# Shaping a nanobody against a NO VEIN C-terminal domain

The target comes from a Lentzea protein containing a NO VEIN C-terminal domain.

Target sequence: MRGDEAIVVRMFVTWLKSEGWTIDALRDHWDVIASKNGETLYCEAKGETSEPGLDIHTAYGQIICRQGEVDEQTARYCLVIRDEPRSLRAALRAPARVRTLLRTSIYAVAHDGAVRIV

The binding site is mostly helical. It runs along the target's G53 to C65, flanked by loop residues H29, E51 and A94 and helical residues R93, V98 and L102. The binder is a 120-residue nanobody.

Starting design: QVQLQESGGGLVQAGGSLRLSCAASGSIFSIPMMGWYRQAPGKQRELLASIFALGITLYADSVKDRFTISRDNAKNTVYLQINSLKPEDTAVYYCNSARLEGKKGPHHYWGQGTQVTVSS

Modelled complex:
């Protein structure tokens, strides 16, 4: 739980590299920044938690506010969570229309490190 | 640094409605997110609804058709309209706000809670 965010970040970074992303130096409060083909991903990650509703909703708040400080027109955002039912339900409370408006995708990381876009 | 005061709870018959209010005060100039939670005895605290900057709202599936969150930014007040109440909605309802950035990560502020009791 408390150290799980760091594990999720490491697994996601490994997956991003395997998909051809370059991991950029962190700036501001993002957990991962990566670039590929002129796009930059700005990512907020959450590990397994006893209160996914609180933590995931906080993550959306952070993504919304931090976007105001990003100048890149090609910026995209991602919420990185564990691939488990409670986290998925919390993240999907933001409907697809809202996620599109926020330019934010959900990525789910299984305990074995498998990553899927939700 | 932020203080939250809930009001509007009480005893209501099943099928009835209540409007909960949460006034925010203290060292605040802009509140990026506020939410409503509830906790029944012996149960975990449950997220009901959140409202973010730009008026974006999110709801738990269990309440999305019966509850409506809204915000009056001029008064720094968030409301939860709770309709078609059922005995299983009986709980203490809490308002939450968050300071999203800080050296130790986000910090949450909670009100004292307001009791909602739904009789059959």
């Amino acid at each position: 739980m408390r150290g799980d965010e760091a594990i999720v970040v490491r697994m996601f970074v490994t997956w991003l590299k395997s998909e051809g992303w370059t991991i950029d130096a962190l700036r501001d409060h993002w957990d991962v920044i990566a670039s590929k083909n002129g796009e930059t991903l700005y990512c907020e990650a959450k590990g397994e938690t006893s209160e996914p509703g609180l933590d995931i909703h906080t993550a959306y708040g952070q993504i919304i506010c931090r976007q105001g400080e990003v100048d890149e027109q090609t910026a995209r955002y991602c919420l990185v969570i564990r691939d488990e039912p409670r986290s998925l339900r919390a993240a999907l409370r933001a409907p697809a229309r809202v996620r599109t408006l926020l330019r934010t995708s959900i990525y789910a990381v299984a305990h074995d490190g498998a990553v899927r876009i939700v | 640094q932020v203080q939250l005061q809930e009001s509007g709870g009480g005893l209501v018959q099943a099928g009835g409605s209540l409007r909960l209010s949460c006034a925010a005060s203290g060292s605040i100039f802009s509140i990026p997110m506020m939410g409503w939670y509830r906790q029944a005895p012996g149960k975990q605290r449950e997220l009901l609804a959140s409202i973010f900057a730009l008026g974006i709202t999110l709801y738990a599936d269990s309440v999305k058709d019966r509850f409506t969150i809204s915000r009056d930014n001029a008064k720094n007040t968030v409301y939860l309209q709770i309709n078609s109440l059922k005995p299983e909605d009986t709980a203490v309802y809490y308002c939450n706000s968050a300071r999203l950035e800080g050296k130790k990560g986000p910090h949450h502020y909670w009100g004292q809670g307001t009791q909602v009791t739904v009789s059959s």

Both chains are numbered sequentially, without an antibody numbering scheme. All structures and outcomes here are computed, and none has been checked by experiment. Each variant mutates the binder in the best design so far and is compared with that design.

## 1. M33F

The binder's M33, in CDR1, rests against target H57 and T58. With phenylalanine, predicted affinity is lower. No reliable binding pose emerges, so any explanation is tentative, but a rigid ring may fit less readily than flexible methionine.

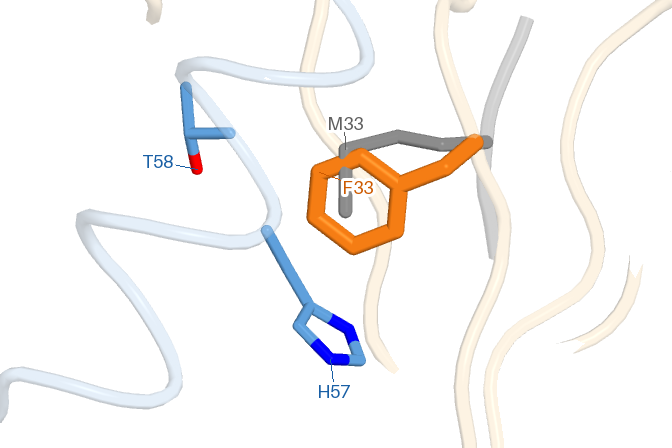
M33F beside target H57 and T58, with the old side chain gray, the new one orange and target residues blue. Each close-up shows one of several predicted models, with close polar atoms joined by dashes; the discussion ignores those that don't recur across predictions.

## 2. N96I

N96, in CDR3, only grazes target L54. Predicted affinity is higher, and N96I is carried forward. Isoleucine also makes little contact, but binder P32 gains target G61, A98 gains target T58, and Y37 hydrogen-bonds to target E51. Binder M33 and L100 give up some contacts. A nonpolar residue may suit the neighboring leucine, though the benefit looks largely indirect.

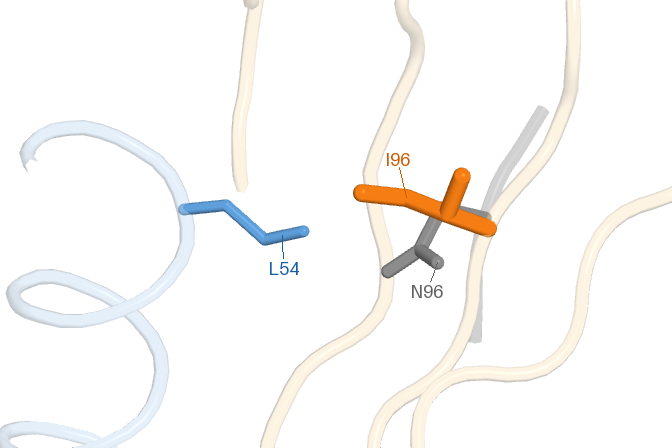
N96I near target L54.

## 3. M33F with I96 present

Binder M33 now lightly touches target L54, H57 and T58. Phenylalanine again gives lower predicted affinity. The ring packs against these residues, while binder P32 loses target C65. Its bulk may unsettle CDR1.

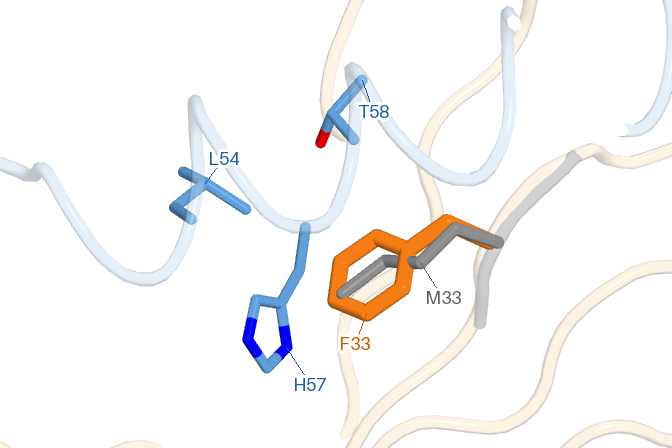
M33F with target L54, H57 and T58.

## 4. S50A

S50, in CDR2, hydrogen-bonds to target H57. Predicted affinity is far lower with alanine, and the binder finds no dependable pose. Alanine lacks the hydroxyl, which suggests that H57 needs a polar partner.

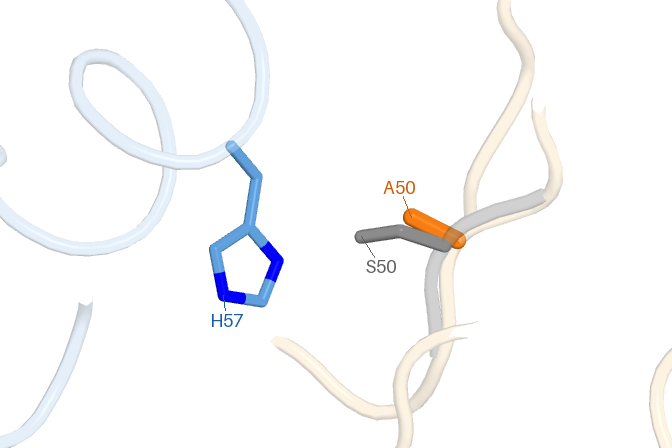
S50A near target H57, with the variant laid onto the earlier design's pose.

## 5. S50Y

Tyrosine replaces the same serine, the partner of target H57. The result is much lower predicted affinity. Y50 both hydrogen-bonds to and packs on H57, but binder L47 shifts from target G53 and H57 to R93, and Y37 loses its bond to target E51. The long side chain probably displaces the neighboring framework, so a hydrogen bond alone is not enough.

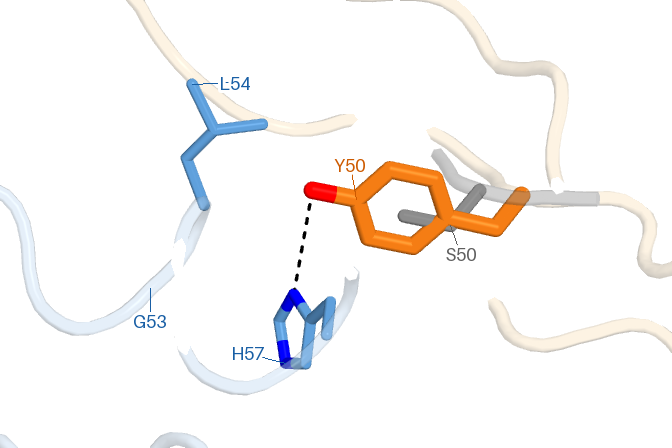
S50Y with target G53, L54 and H57.

## 6. F29S

F29, in CDR1, has no lasting contact with the target. Predicted affinity is essentially unchanged, and F29 stays. Serine makes no stable contact either, as expected for a position outside the interface.

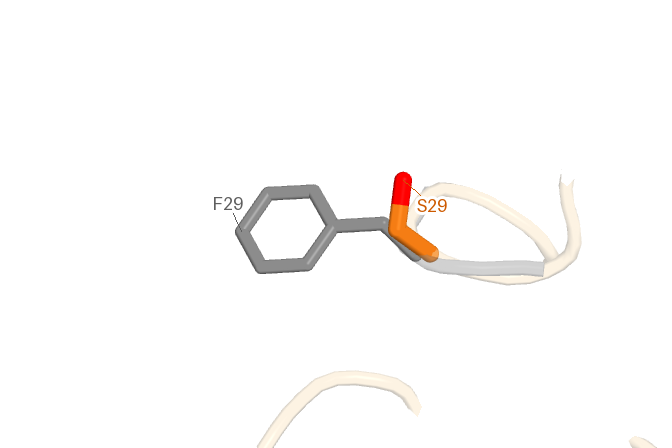
F29S, with no target residue close enough to be drawn.

## 7. H108K

H108, in CDR3, packs on target L54 and hydrogen-bonds to T58. Lysine leaves predicted affinity far lower. It packs on both residues and forms a salt bridge with target D55, while the CDR3 backbone gains bonds to target H29. The hydrogen bond to T58 is gone, however, and the new contacts apparently cannot compensate.

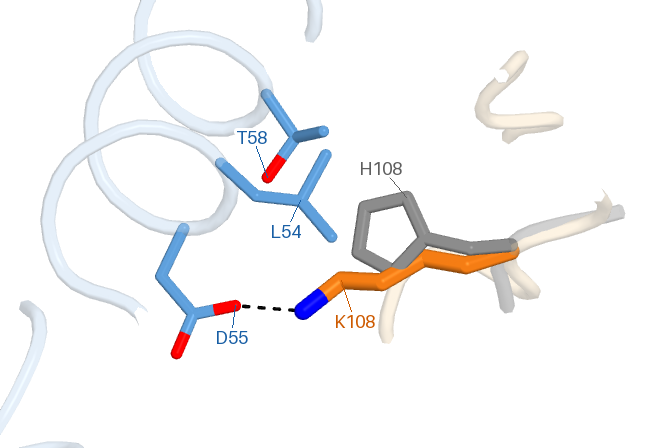
H108K with target L54, D55 and T58.

## 8. Y59D and K103H

Y59 in CDR2 brushes target R93, and K103 in CDR3 brushes target H29. Together the mutations give lower predicted affinity. Both new residues remain marginal, while binder L47 gains a backbone bond to R93 and P32 loses target C65. The contacts offer no clear cause, and neither mutation can be singled out.

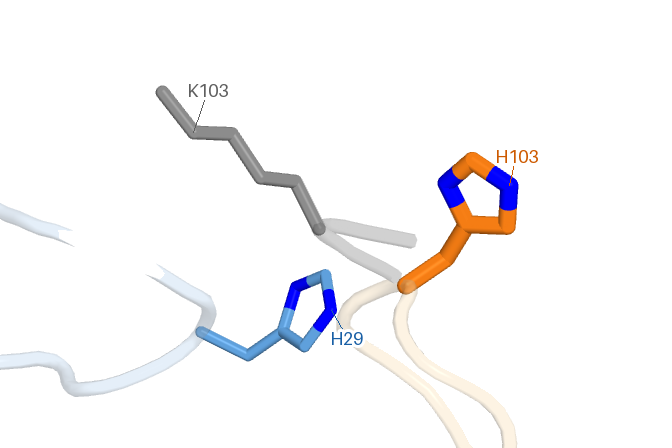
K103H near target H29.

## 9. H108F

Phenylalanine replaces the binder histidine that meets target L54 and T58. Predicted affinity comes out lower. The ring packs on both but cannot hydrogen-bond to T58, and binder Y37 loses its bond to target E51. As with lysine, the missing T58 bond is a likely cost.

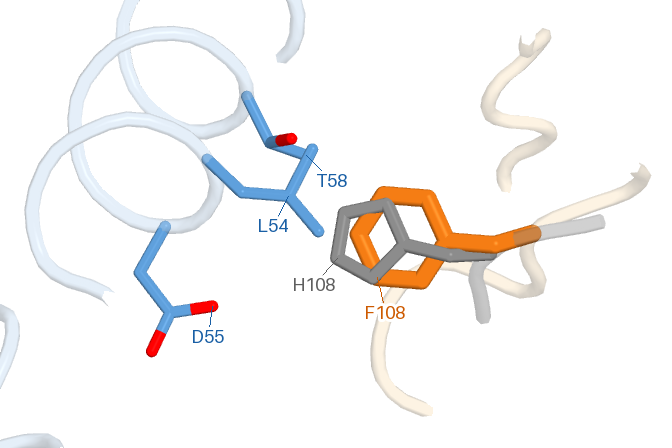
H108F with target L54, D55 and T58.

## 10. L54N

The binder's own L54, in CDR2, makes no consistent target contact. Asparagine brings higher predicted affinity and joins the best design so far. N54 packs on target I64, binder I56 reaches target V98, and binder M33 packs on target L54. Asparagine often suits tight turns, so it may help CDR2 settle against this hydrophobic patch.

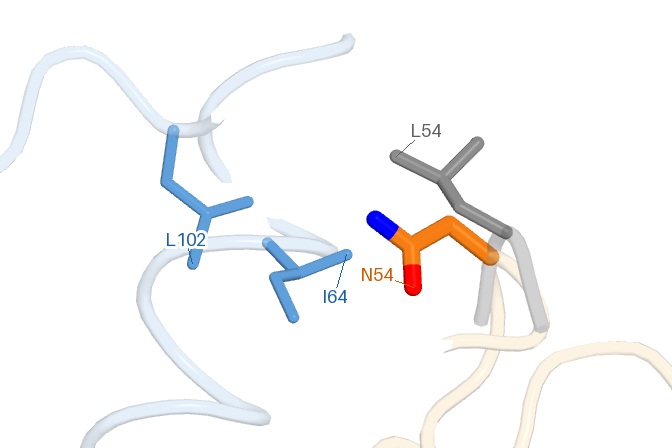
Binder L54N with target I64 and L102.

## 11. P32N

P32, in CDR1, lies against target G61 and C65. Predicted affinity is lower for this variant. Asparagine keeps C65 but loses G61, and binder M33 loses target L54. The flat surface at a helical glycine probably prefers a compact nonpolar neighbor.

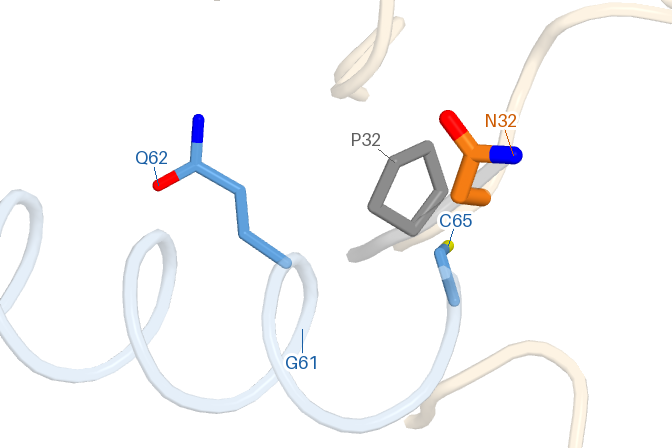
P32N with target G61, Q62 and C65.

## 12. S30D

S30, in CDR1, just skims target C65. Aspartate makes no clear difference to predicted affinity and is not kept. It stays equally peripheral, and its charge finds no partner.

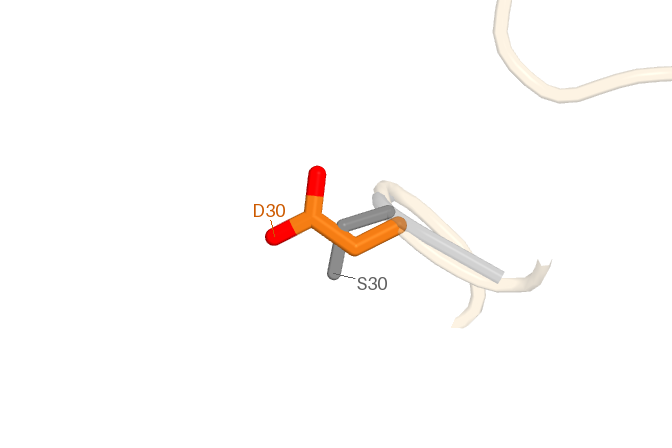
S30D, with no target residue close enough to be drawn.

## 13. A53V

A53, in CDR2, has only faint contact with target C65. Valine yields lower predicted affinity. It grazes target I64 and C65 without packing firmly, and binder M33 loses target L54. The branched side chain may crowd the loop.

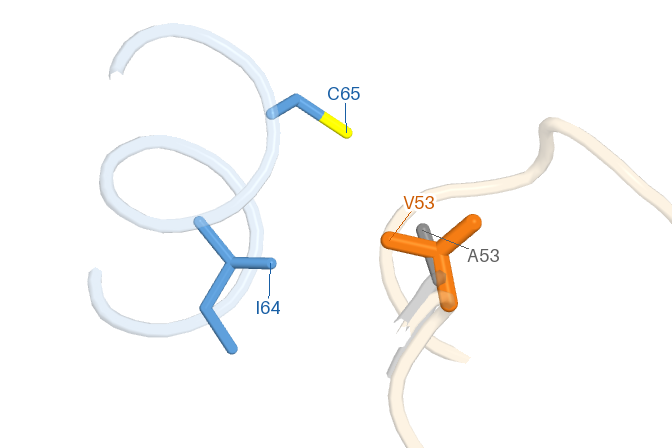
A53V near target I64 and C65.

## 14. F52L

F52, in CDR2, spreads across target H57, Y60, G61 and I64. Predicted affinity is higher with leucine, which is carried forward. L52 packs only on Y60 and I64, while binder S50 now packs on H57 as well as hydrogen-bonding to it. Removing the ring may let CDR2 sit closer to the helix.

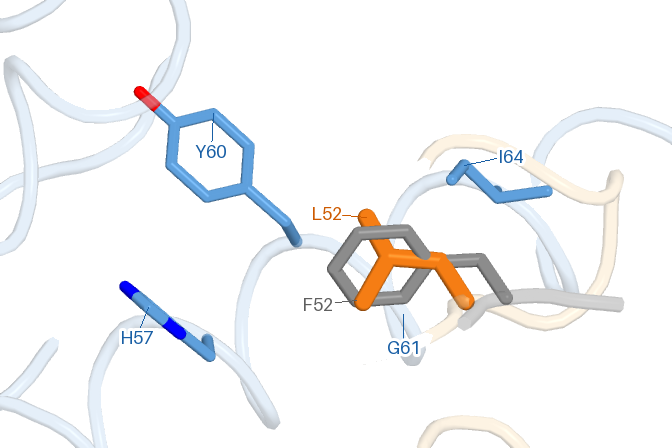
F52L with target H57, Y60, G61 and I64.

## 15. A98T

A98, in CDR3, sits against target T58. This mutation gives lower predicted affinity. Threonine keeps the contact, but binder M33 no longer packs on T58, and H108 loses its hydrogen bond to it. The extra bulk seems to push these neighbors away.

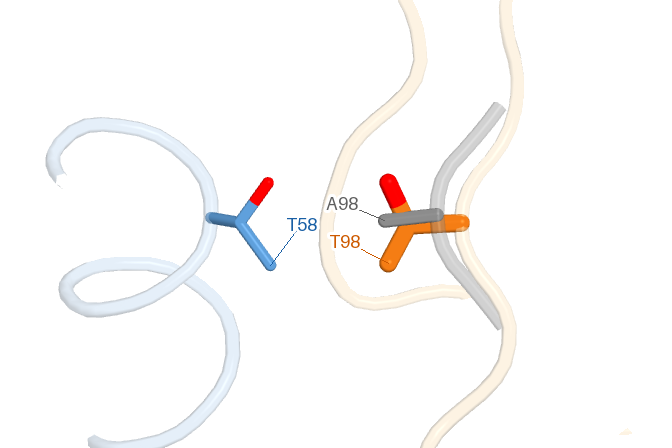
A98T against target T58.

## 16. S50M and L100I

Binder S50 hydrogen-bonds to and packs on target H57, while L100 in CDR3 contacts target Q62. For the pair, predicted affinity is far lower. M50 packs on H57 without the hydrogen bond, and I100 adds target C65. Binder P32 loses C65, and M33 loses target L54 and H57. The missing bond echoes S50A, but the effects of the two mutations cannot be separated.

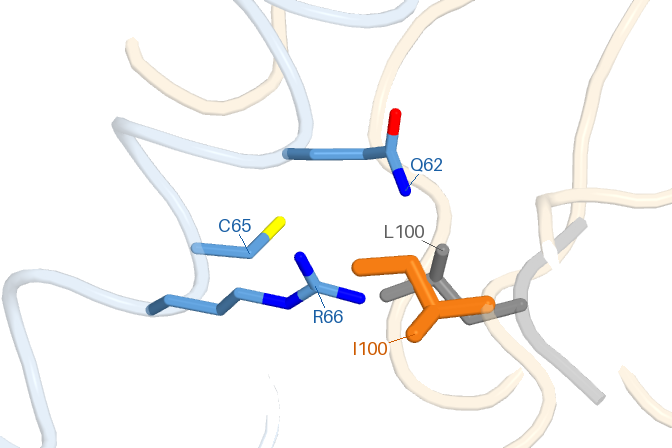
L100I with target Q62, C65 and R66.

## 17. P32A and S50H

Binder P32 touches target G61 and C65, and S50 is the hydrogen-bond partner of target H57. Predicted affinity is higher, and both mutations are kept. A32 retains G61, binder L100 takes over C65, and H50 both bonds to and packs on H57. Binder M33, Y37 and L47 lose their contacts with target L54, E51 and G53, respectively. Histidine may supply a polar partner without tyrosine's length, but neither mutation is tested alone, so the credit belongs to the pair.

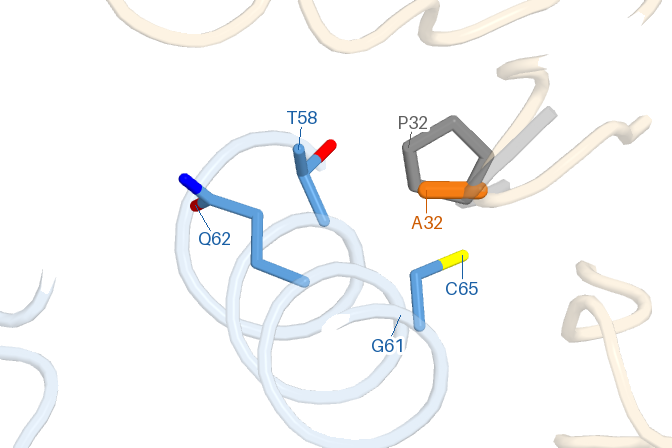
P32A with target T58, G61, Q62 and C65.

## The resulting design

The best design overall combines P32A, S50H, F52L, L54N and N96I. Its predicted affinity is far higher than the starting design's, and its interface is modelled with confidence.

Final design: QVQLQESGGGLVQAGGSLRLSCAASGSIFSIAMMGWYRQAPGKQRELLAHILANGITLYADSVKDRFTISRDNAKNTVYLQINSLKPEDTAVYYCISARLEGKKGPHHYWGQGTQVTVSS

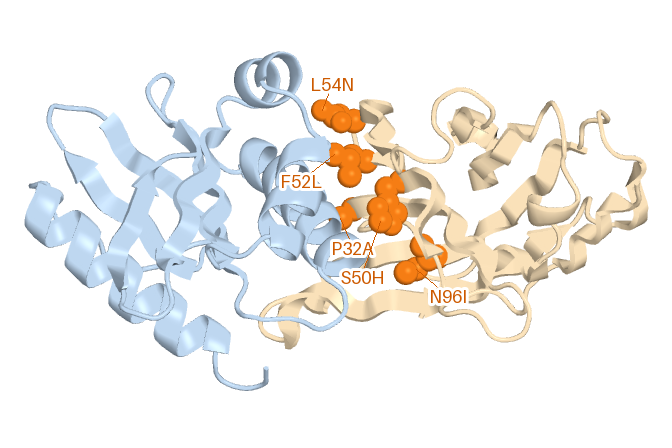
The whole final complex, with the target pale blue, the binder pale orange and side chains that differ from the start as orange spheres.

## What this target wants from a binder

The predictions favor hydrogen-bond partners for target H57 and T58. At binder position 50, that means serine, or histidine alongside A32. At position 108, histidine is preferred over lysine and phenylalanine.

Around these bonds, they favor modestly sized nonpolar side chains: alanine at binder position 32 against target G61, methionine at 33 against H57 and T58, isoleucine at 96 against L54, and alanine at 98 against T58. Binder L52, N54 and I56 cover the target's hydrophobic I64, V98 and L102. Binder L58, L100 and P106 add packing, and R45 forms a salt bridge with target E51, though none of these is tested alone.

The predictions argue against phenylalanine at binder position 33, alanine or tyrosine at 50, asparagine at 32, and branched replacements for A53 and A98. The mutations tried at 29 and 30 matter little. Extra contacts do not reliably raise predicted affinity, especially when they cost the hydrogen bond to target H57 or T58.